# A nanobody against the helical face of TrfB

A protein surface that mixes hydrocarbon with charge makes two demands: a binder must cover the nonpolar side chains without stranding polar groups away from water. The target here, a TrfB transcriptional repressor domain-containing protein from Pseudomonas aeruginosa, presents such a surface, with leucine, valine and phenylalanine lying among glutamate, lysine and arginine. Every structure and binding outcome below is computed, not measured.

Target sequence: MTEEQFSALAELMRLRGGPGQDAARLVLVNGLKPTEAARQTGITPQAVNKTLSSCRRGIELAKRVFT

Starting nanobody: QVQLQESGGGLVEAGGSLRLSCLGSGLTFSSLAMGWFRQAPGKEREFVASISSSGSRTNYADSVKGRFTISRDNAKNTVYLQMSSLKPEDTAVYYCAGARDGIPAVWGQGTQVTVSS

Folding the sequences together gives this model.
């Protein structure tokens, strides 16, 4: 996805920033592997995957309501 | 890059009507699916209505179906939300959103709608 799309998704989901959001951006916008995003942001791969799961649920909802 | 600006909000008595407008700037407005969301104080932003890029398909939240109508005029880069039979529960900040490939890409700043009893 684009940076603009990630920012709009984060607004819809009420993400407040932080290393989890930064890691999710690295994966979804920049194409990094979750383990590398965890390394660059200083959080666990488990924390990265939790934020990614939230983002993917938000994407699924958005795709249902926009036709 | 697209930017969105909402207008048409205000104070209205229950049972009344308002029409919201969302003006888009940028060359890709007609390629975006568009939607309206709303957010009341202390609540999450919720879906209200959406319209496909061509205008051929629309979708509504159950709470507004039959009372609200979304439409668009791609020549004017504008999306409308005609609201009727307004209830105090419709009180919120209303946001326009544009989506590409089903993913939100841009939000407007919001317009306040207040429905008094």
């Amino acid at each position: 996805m684009t940076e603009e799309q990630f920012s709009a998704l984060a607004e819809l989901m009420r993400l407040r920033g932080g290393p989890g959001q930064d890691a999710a951006r690295l994966v979804l916008v920049n194409g990094l592997k979750p383990t590398e995003a965890a390394r660059q942001t200083g959080i666990t791969p488990q924390a990265v995957n939790k934020t990614l799961s939230s983002c993917r649920r938000g994407i699924e909802l958005a795709k249902r309501v926009f036709t | 890059q697209v930017q969105l600006q909402e207008s048409g909000g205000g104070l209205v008595e229950a049972g009344g009507s308002l029409r919201l407008s969302c003006l888009g700037s940028g060359l890709t407005f007609s390629s975006l699916a568009m939607g309206w969301f709303r957010q009341a104080p202390g609540k999450e932003r919720e879906f209200v209505a959406s319209i496909s890029s061509s205008g051929s398909r629309t979708n509504y939240a159950d709470s507004v179906k039959g009372r609200f109508t979304i439409s668009r005029d791609n020549a004017k880069n504008t999306v409308y939300l005609q609201m009727s039979s307004l209830k105090p529960e419709d009180t919120a900040v209303y946001y326009c959103a544009g989506a590409r490939d089903g993913i939100p890409a841009v939000w407007g700043q919001g317009t306040q709608v207040t429905v008094s009893s």

Residues are numbered sequentially along each chain, not by an antibody scheme. The site consists mainly of helical stretches near the two ends of the target chain. The binder's framework residues Phe37, Phe47 and Trp107 cover the target's Leu12, Val65 and Phe66 between them, while its Arg45 forms a salt bridge with the target's Glu11. The loops CDR2 and CDR3 add further contacts.

Each round changes the running best, initially the starting nanobody, and is judged against it. All changes are in the binder.

## The CDR2 and CDR3 contacts

Round 1 combines S50K and A105K. Ser50, in CDR2, hydrogen-bonds to the backbone of the target's Val65 and lies against its Phe66, while Ala105, in CDR3, only grazes the target's Glu4, Gln5 and Ala8. The variant's predicted grip on the target loosens sharply. No reliable bound arrangement emerges, so there are no new contacts to read. A lysine may be hard to fit beside Phe66, but this pair cannot show which change is responsible.

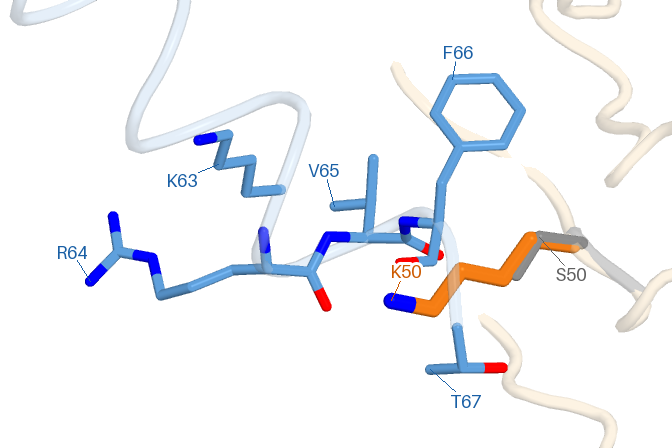
S50K, laid onto the earlier design's pose near the target's Val65 and Phe66, with the old side chain in gray, the new one in orange and target residues in blue. The close-ups each come from a single predicted structure, whose polar contacts are dashed; the text counts only contacts that most of the models share.

Round 2 makes R100W in CDR3, where Arg100 hydrogen-bonds through its backbone to the target's Gln5. Under R100W, predicted affinity goes down. Tryptophan keeps that bond, so the contacts do not explain the loss. A large, rigid ring may suit the loop less well than a flexible polar chain.

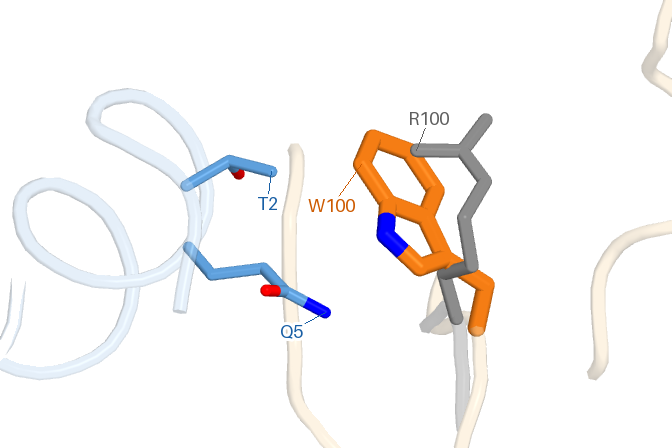
R100W beside the target's Thr2 and Gln5.

Round 3 changes only Ser50, the binder's contact with the target's Val65 and Phe66, through S50R. The computed effect on binding is strongly negative, and the model cannot place the binder with confidence. Serine offers a hydrogen bond in very little space, and arginine probably needs more room than this position has.

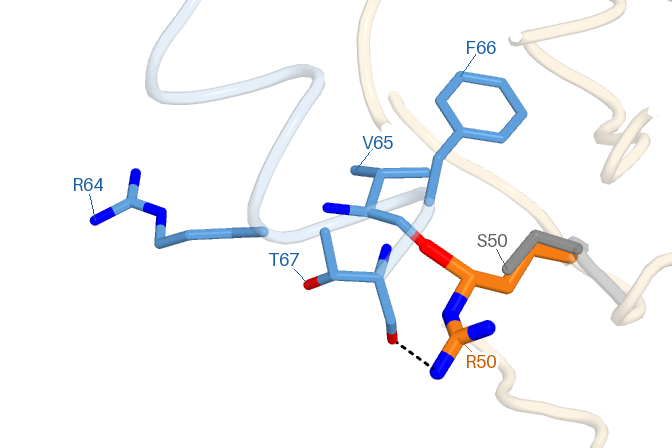
S50R with the target's Arg64, Val65, Phe66 and Thr67.

Round 4 concerns Ile103 in CDR3, which rests against the target's Gln5, Ile59 and Lys63. If we introduce I103N, we expect much looser binding. The prediction settles on no dependable pose. Isoleucine can pack against Ile59 and the hydrocarbon stems of the other two residues, and a short, polar amide is likely a poor substitute.

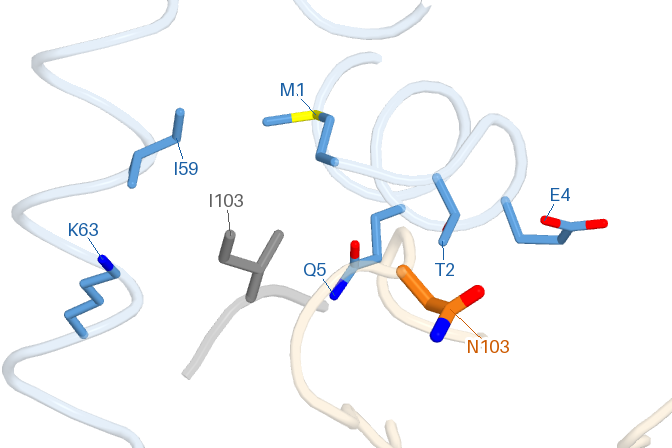
I103N laid onto the earlier design's pose, near the target's Gln5, Ile59 and Lys63.

Round 5 applies R100G to the arginine whose backbone binds the target's Gln5. In this variant, the binder's modelled hold is far weaker, and its position becomes uncertain. Glycine could in principle make the same bond, but it may leave CDR3 too flexible to present it. The starting nanobody remains the running best.

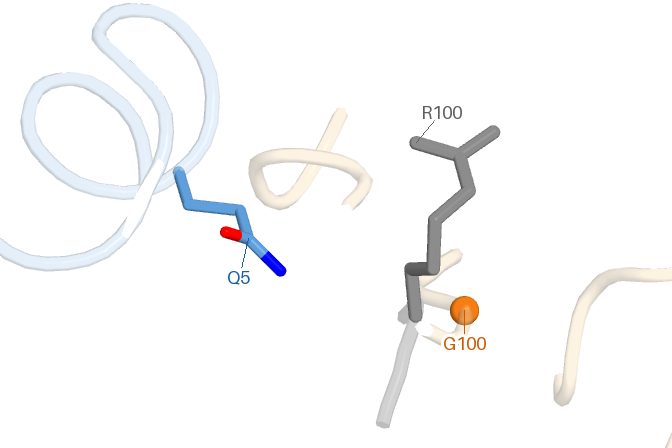
R100G laid onto the earlier design's pose, beside the target's Gln5.

## The margins of the interface

Round 6 makes N59K in CDR2, where Asn59 hardly reaches the target's Arg64 and Val65. The predicted grip of the N59K variant tightens, and it becomes the running best. Lys59 hydrogen-bonds to the backbone of the target's Arg64 and Thr67 and packs against its Val65, although the binder's Ser50 loses contact with Phe66. The end of a helix exposes carbonyl oxygens, and lysine seems to have the length to bring a positive charge to them.

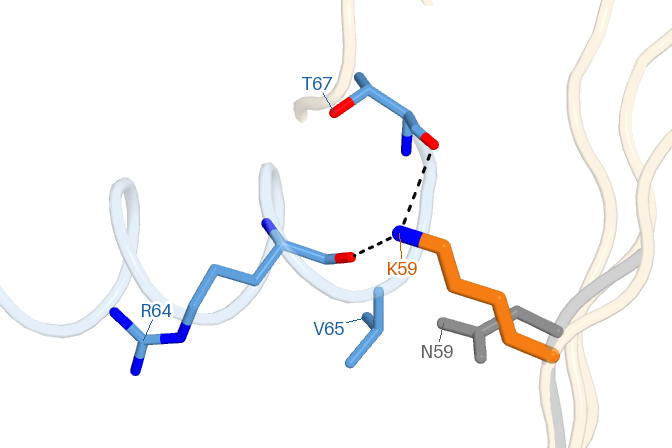
N59K with the target's Arg64, Val65 and Thr67.

Round 7 pairs R100H with P104S in CDR3. Arg100 makes the backbone bond to the target's Gln5, and Pro104 sits against its Ala62. Under these changes, predicted affinity goes down steeply, and no trustworthy complex is found. Losing proline may relax the loop and remove a nonpolar contact, but histidine could equally be at fault.

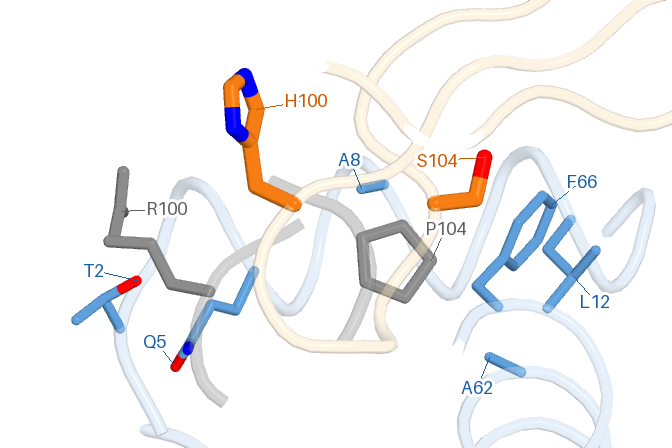
P104S and R100H with the target's Gln5, Ala8, Leu12, Ala62 and Phe66.

Round 8 combines A33P and A105Y. Ala33, in CDR1, packs against the target's Phe66, and Ala105 skims its Glu4, Gln5 and Ala8. The modelled effect on binding is positive, and both changes join Lys59 in the running best. Tyr105 lies against Glu4 and Gln5, and the binder's Pro104 gains contact with Phe66, which Pro33 only brushes in this model. Tyrosine may cover more of the helix while proline stiffens CDR1, but their contributions cannot be separated here.

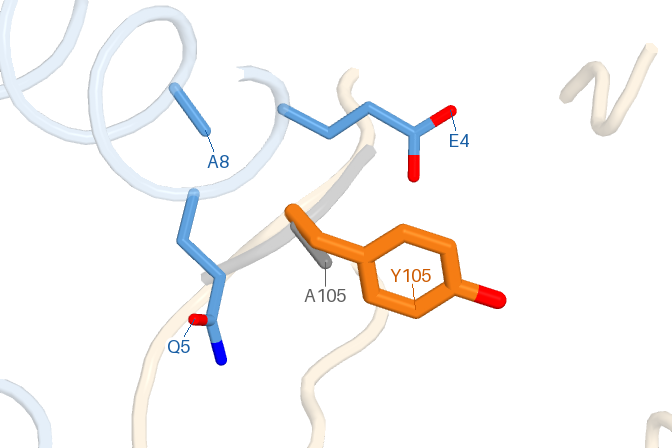
A105Y beside the target's Glu4, Gln5 and Ala8.

Round 9 turns to Gly102 in CDR3, which shares a backbone-to-backbone hydrogen bond with the target's Lys63. If we introduce G102T, we expect roughly steady binding. Thr102 packs against the target's Lys63 and Thr67, but the hydrogen bond disappears, as does the contact between the binder's Ile103 and Lys63. Gains and losses appear to cancel, and the running best keeps glycine.

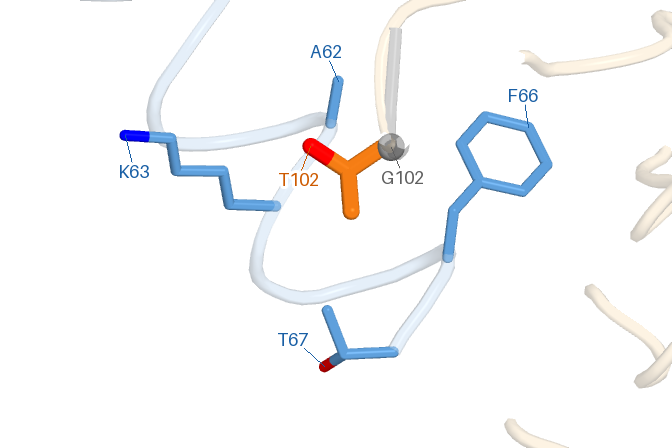
G102T with the target's Ala62, Lys63, Phe66 and Thr67.

## Around the target's Ile59 and Phe66

Round 10 makes I103L. In the running best, Ile103 touches the target's Gln5 and Lys63. In the I103L variant, the binder's predicted hold is stronger, and the change is carried forward. Leu103 keeps both contacts and also reaches the target's Met1 and Ile59, while the neighbouring Pro104 picks up the target's Ala8. Leucine is an isomer of isoleucine that branches one carbon farther from the backbone, which probably puts its bulk where the target can meet it.

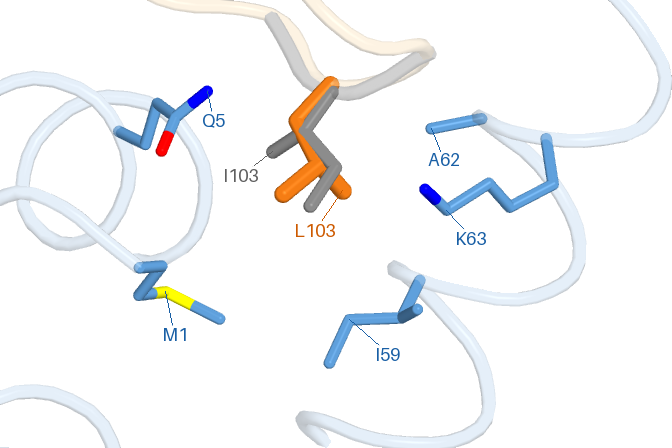
I103L among the target's Met1, Gln5, Ile59, Ala62 and Lys63.

Round 11 applies L103T to this leucine, which spans the target's Met1, Gln5, Ile59 and Lys63. The variant's computed grip loosens greatly. Thr103 makes only glancing contact with the target's Gln5 and Ala62, and the binder's Glu44 comes away from the target's Met13. Like asparagine, threonine seems too short, and perhaps too polar, to fill this space.

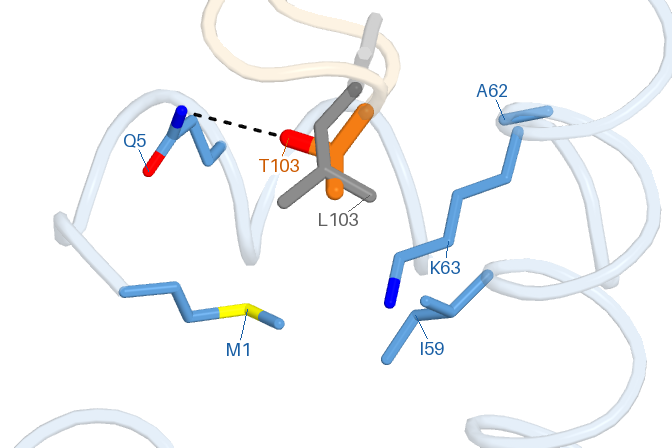
L103T among the target's Met1, Gln5, Ile59, Ala62 and Lys63.

Round 12 makes P33G in CDR1. In the current running best, Pro33 does pack against the target's Phe66. Under P33G, modelled affinity goes down. Gly33 scarcely touches the ring, and the binder's Glu44 and Pro104 lose the target's Met13 and Ala8, respectively. Glycine offers less surface and more backbone freedom, and either could account for the decline.

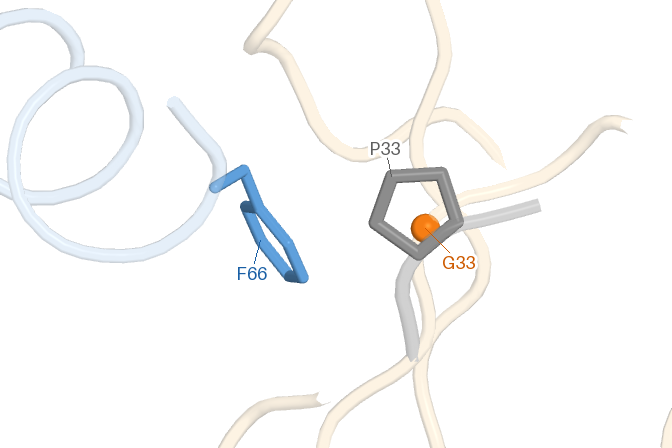
P33G beside the target's Phe66.

Round 13 makes S50Y. Ser50 now packs against the target's Val65 and Phe66 as well as bonding to the Val65 backbone. The predicted effect on binding is strongly negative. Tyr50 still touches both residues, but the hydrogen bond is gone, and the binder's Lys59 and Glu44 part from the target's Val65 and Met13, respectively. Taken with lysine and arginine, this suggests that position 50 lacks room for a large side chain, whether charged or aromatic.

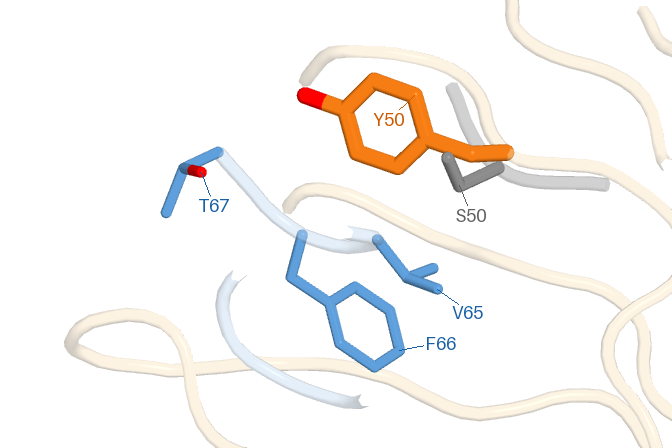
S50Y with the target's Val65, Phe66 and Thr67.

## CDR3 and the neighbouring loops

Round 14 returns to Arg100 and its backbone bond with the target's Gln5. If we introduce R100Q, the prediction is for essentially steady binding. Gln100 retains the bond, although the binder's Arg45 no longer packs against the target's Glu11. The positive charge at position 100 thus seems dispensable, provided a flexible polar side chain takes its place. The running best keeps arginine.

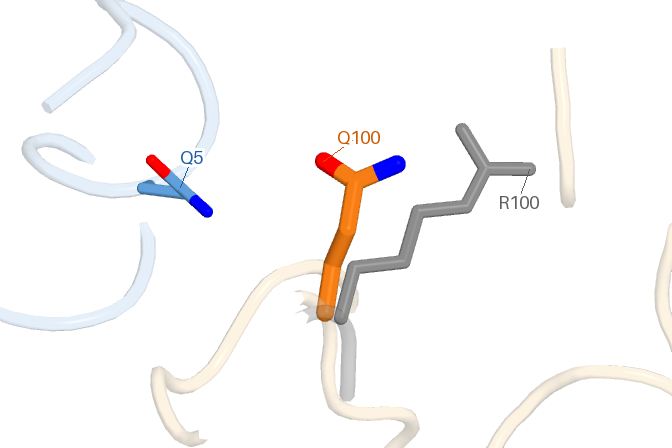
R100Q beside the target's Gln5.

Round 15 makes L103V, again at the residue touching the target's Met1, Gln5, Ile59 and Lys63. In this variant, the binder's expected hold is much weaker. Val103 reaches only Gln5, and the binder's Pro104 loses the target's Ala8. Since valine is nonpolar, hydrophobicity alone appears insufficient, and the side chain probably needs length too.

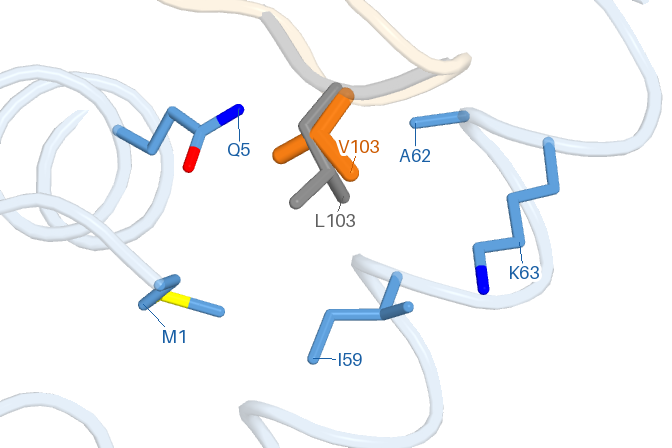
L103V among the target's Met1, Gln5, Ile59, Ala62 and Lys63.

Round 16 combines K59H and A97Y. Lys59 bonds to the backbone of the target's Arg64 and Thr67 and lies against its Val65, while Ala97, at the base of CDR3, is just within reach of the target's Phe66. The predicted grip loosens drastically, and no convincing pose results. Histidine may fall short of the backbone oxygens, or tyrosine may crowd Phe66, and the pair does not distinguish these possibilities.

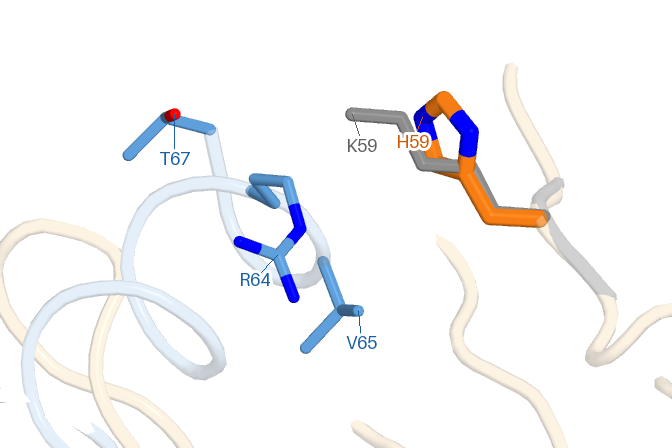
K59H laid onto the earlier design's pose, near the target's Arg64, Val65 and Thr67.

Round 17 pairs P33I with K59R, replacing the proline against the target's Phe66 and the lysine at the end of that helix. Under these changes, computed affinity goes down sharply. Ile33 packs against the target's Phe66 and Thr67. Arg59 touches the target's Val65 and hydrogen-bonds to Thr67, but lacks lysine's bonds to the backbone. Farther away, the binder's Glu44 and Arg45 stop packing against the target's Met13 and Glu11, respectively. Either bulkier residue may shift the binder, so neither can be blamed alone.

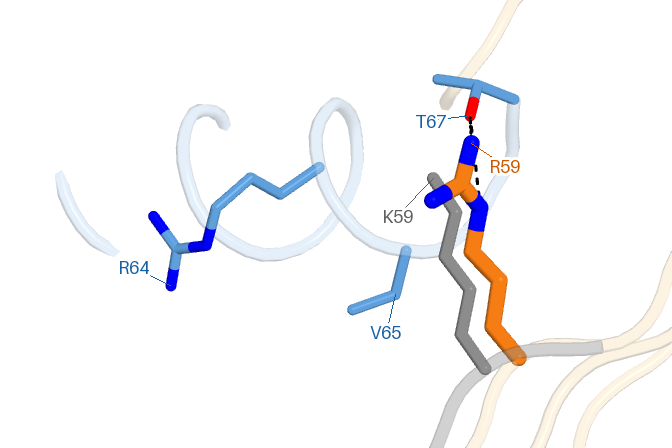
K59R with the target's Arg64, Val65 and Thr67.

Round 18 combines A99V and R100M in CDR3. Ala99 packs against the target's Phe66, and Arg100 supplies the backbone bond to its Gln5. The predicted effect on binding is strongly negative, with no well-defined bound arrangement. Valine may crowd the ring, or methionine may lack the polarity that seems useful at position 100, but neither change is isolated.

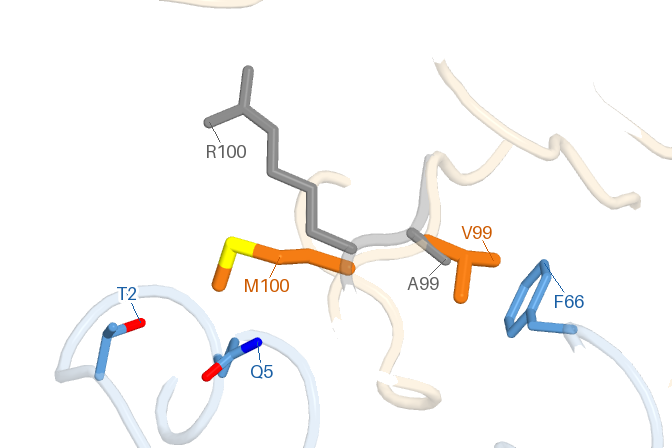
R100M and A99V laid onto the earlier design's pose, with the target's Thr2, Gln5 and Phe66.

## What the target asks of a binder

The best design overall comes from round 10 and carries A33P, N59K, I103L and A105Y. It is predicted to bind far better than the starting nanobody, and its interface is modelled with confidence.

Final sequence: QVQLQESGGGLVEAGGSLRLSCLGSGLTFSSLPMGWFRQAPGKEREFVASISSSGSRTKYADSVKGRFTISRDNAKNTVYLQMSSLKPEDTAVYYCAGARDGLPYVWGQGTQVTVSS

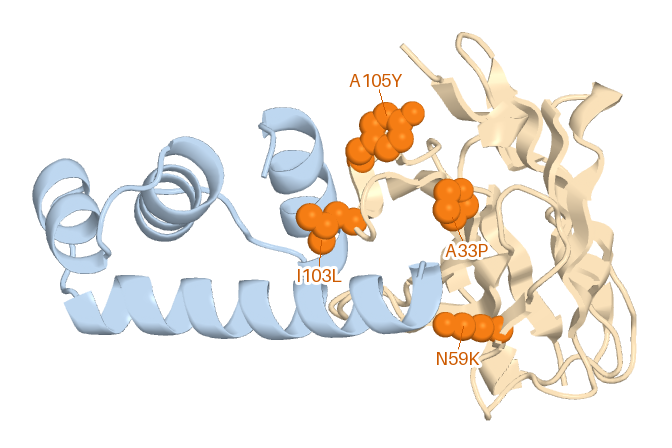
The final complex, with the target in pale blue, the binder in pale orange and the side chains that differ from the start as orange spheres.

The predictions favor a closely fitted nonpolar centre. The binder's Phe37, Phe47 and Trp107 cover the target's Leu12, Val65 and Phe66, while its Glu44 and Arg45 form salt bridges with the target's Arg57 and Glu11. These framework residues are never varied, so the case for them rests on their contacts alone.

Around the target's Phe66, the models favor compact binder residues: serine at 50, where it also bonds to the target's Val65 backbone, and proline over glycine at 33. Ala99 and Pro104 also line this ring, though they are changed only in pairs. Farther out, the predictions favor reach. Leucine at binder position 103 spans the target's Met1, Gln5, Ile59 and Lys63, and lysine at binder position 59 meets the backbone of the target's Arg64 and Thr67. Tyrosine at 105 covers the target's Glu4 and Gln5, although its predicted gain is shared with Pro33. Position 100 appears to need a flexible polar side chain, either arginine or glutamine.

The predictions argue against large side chains at binder position 50, short or polar ones at 103, tryptophan at 100, and glycine at 33 or 100.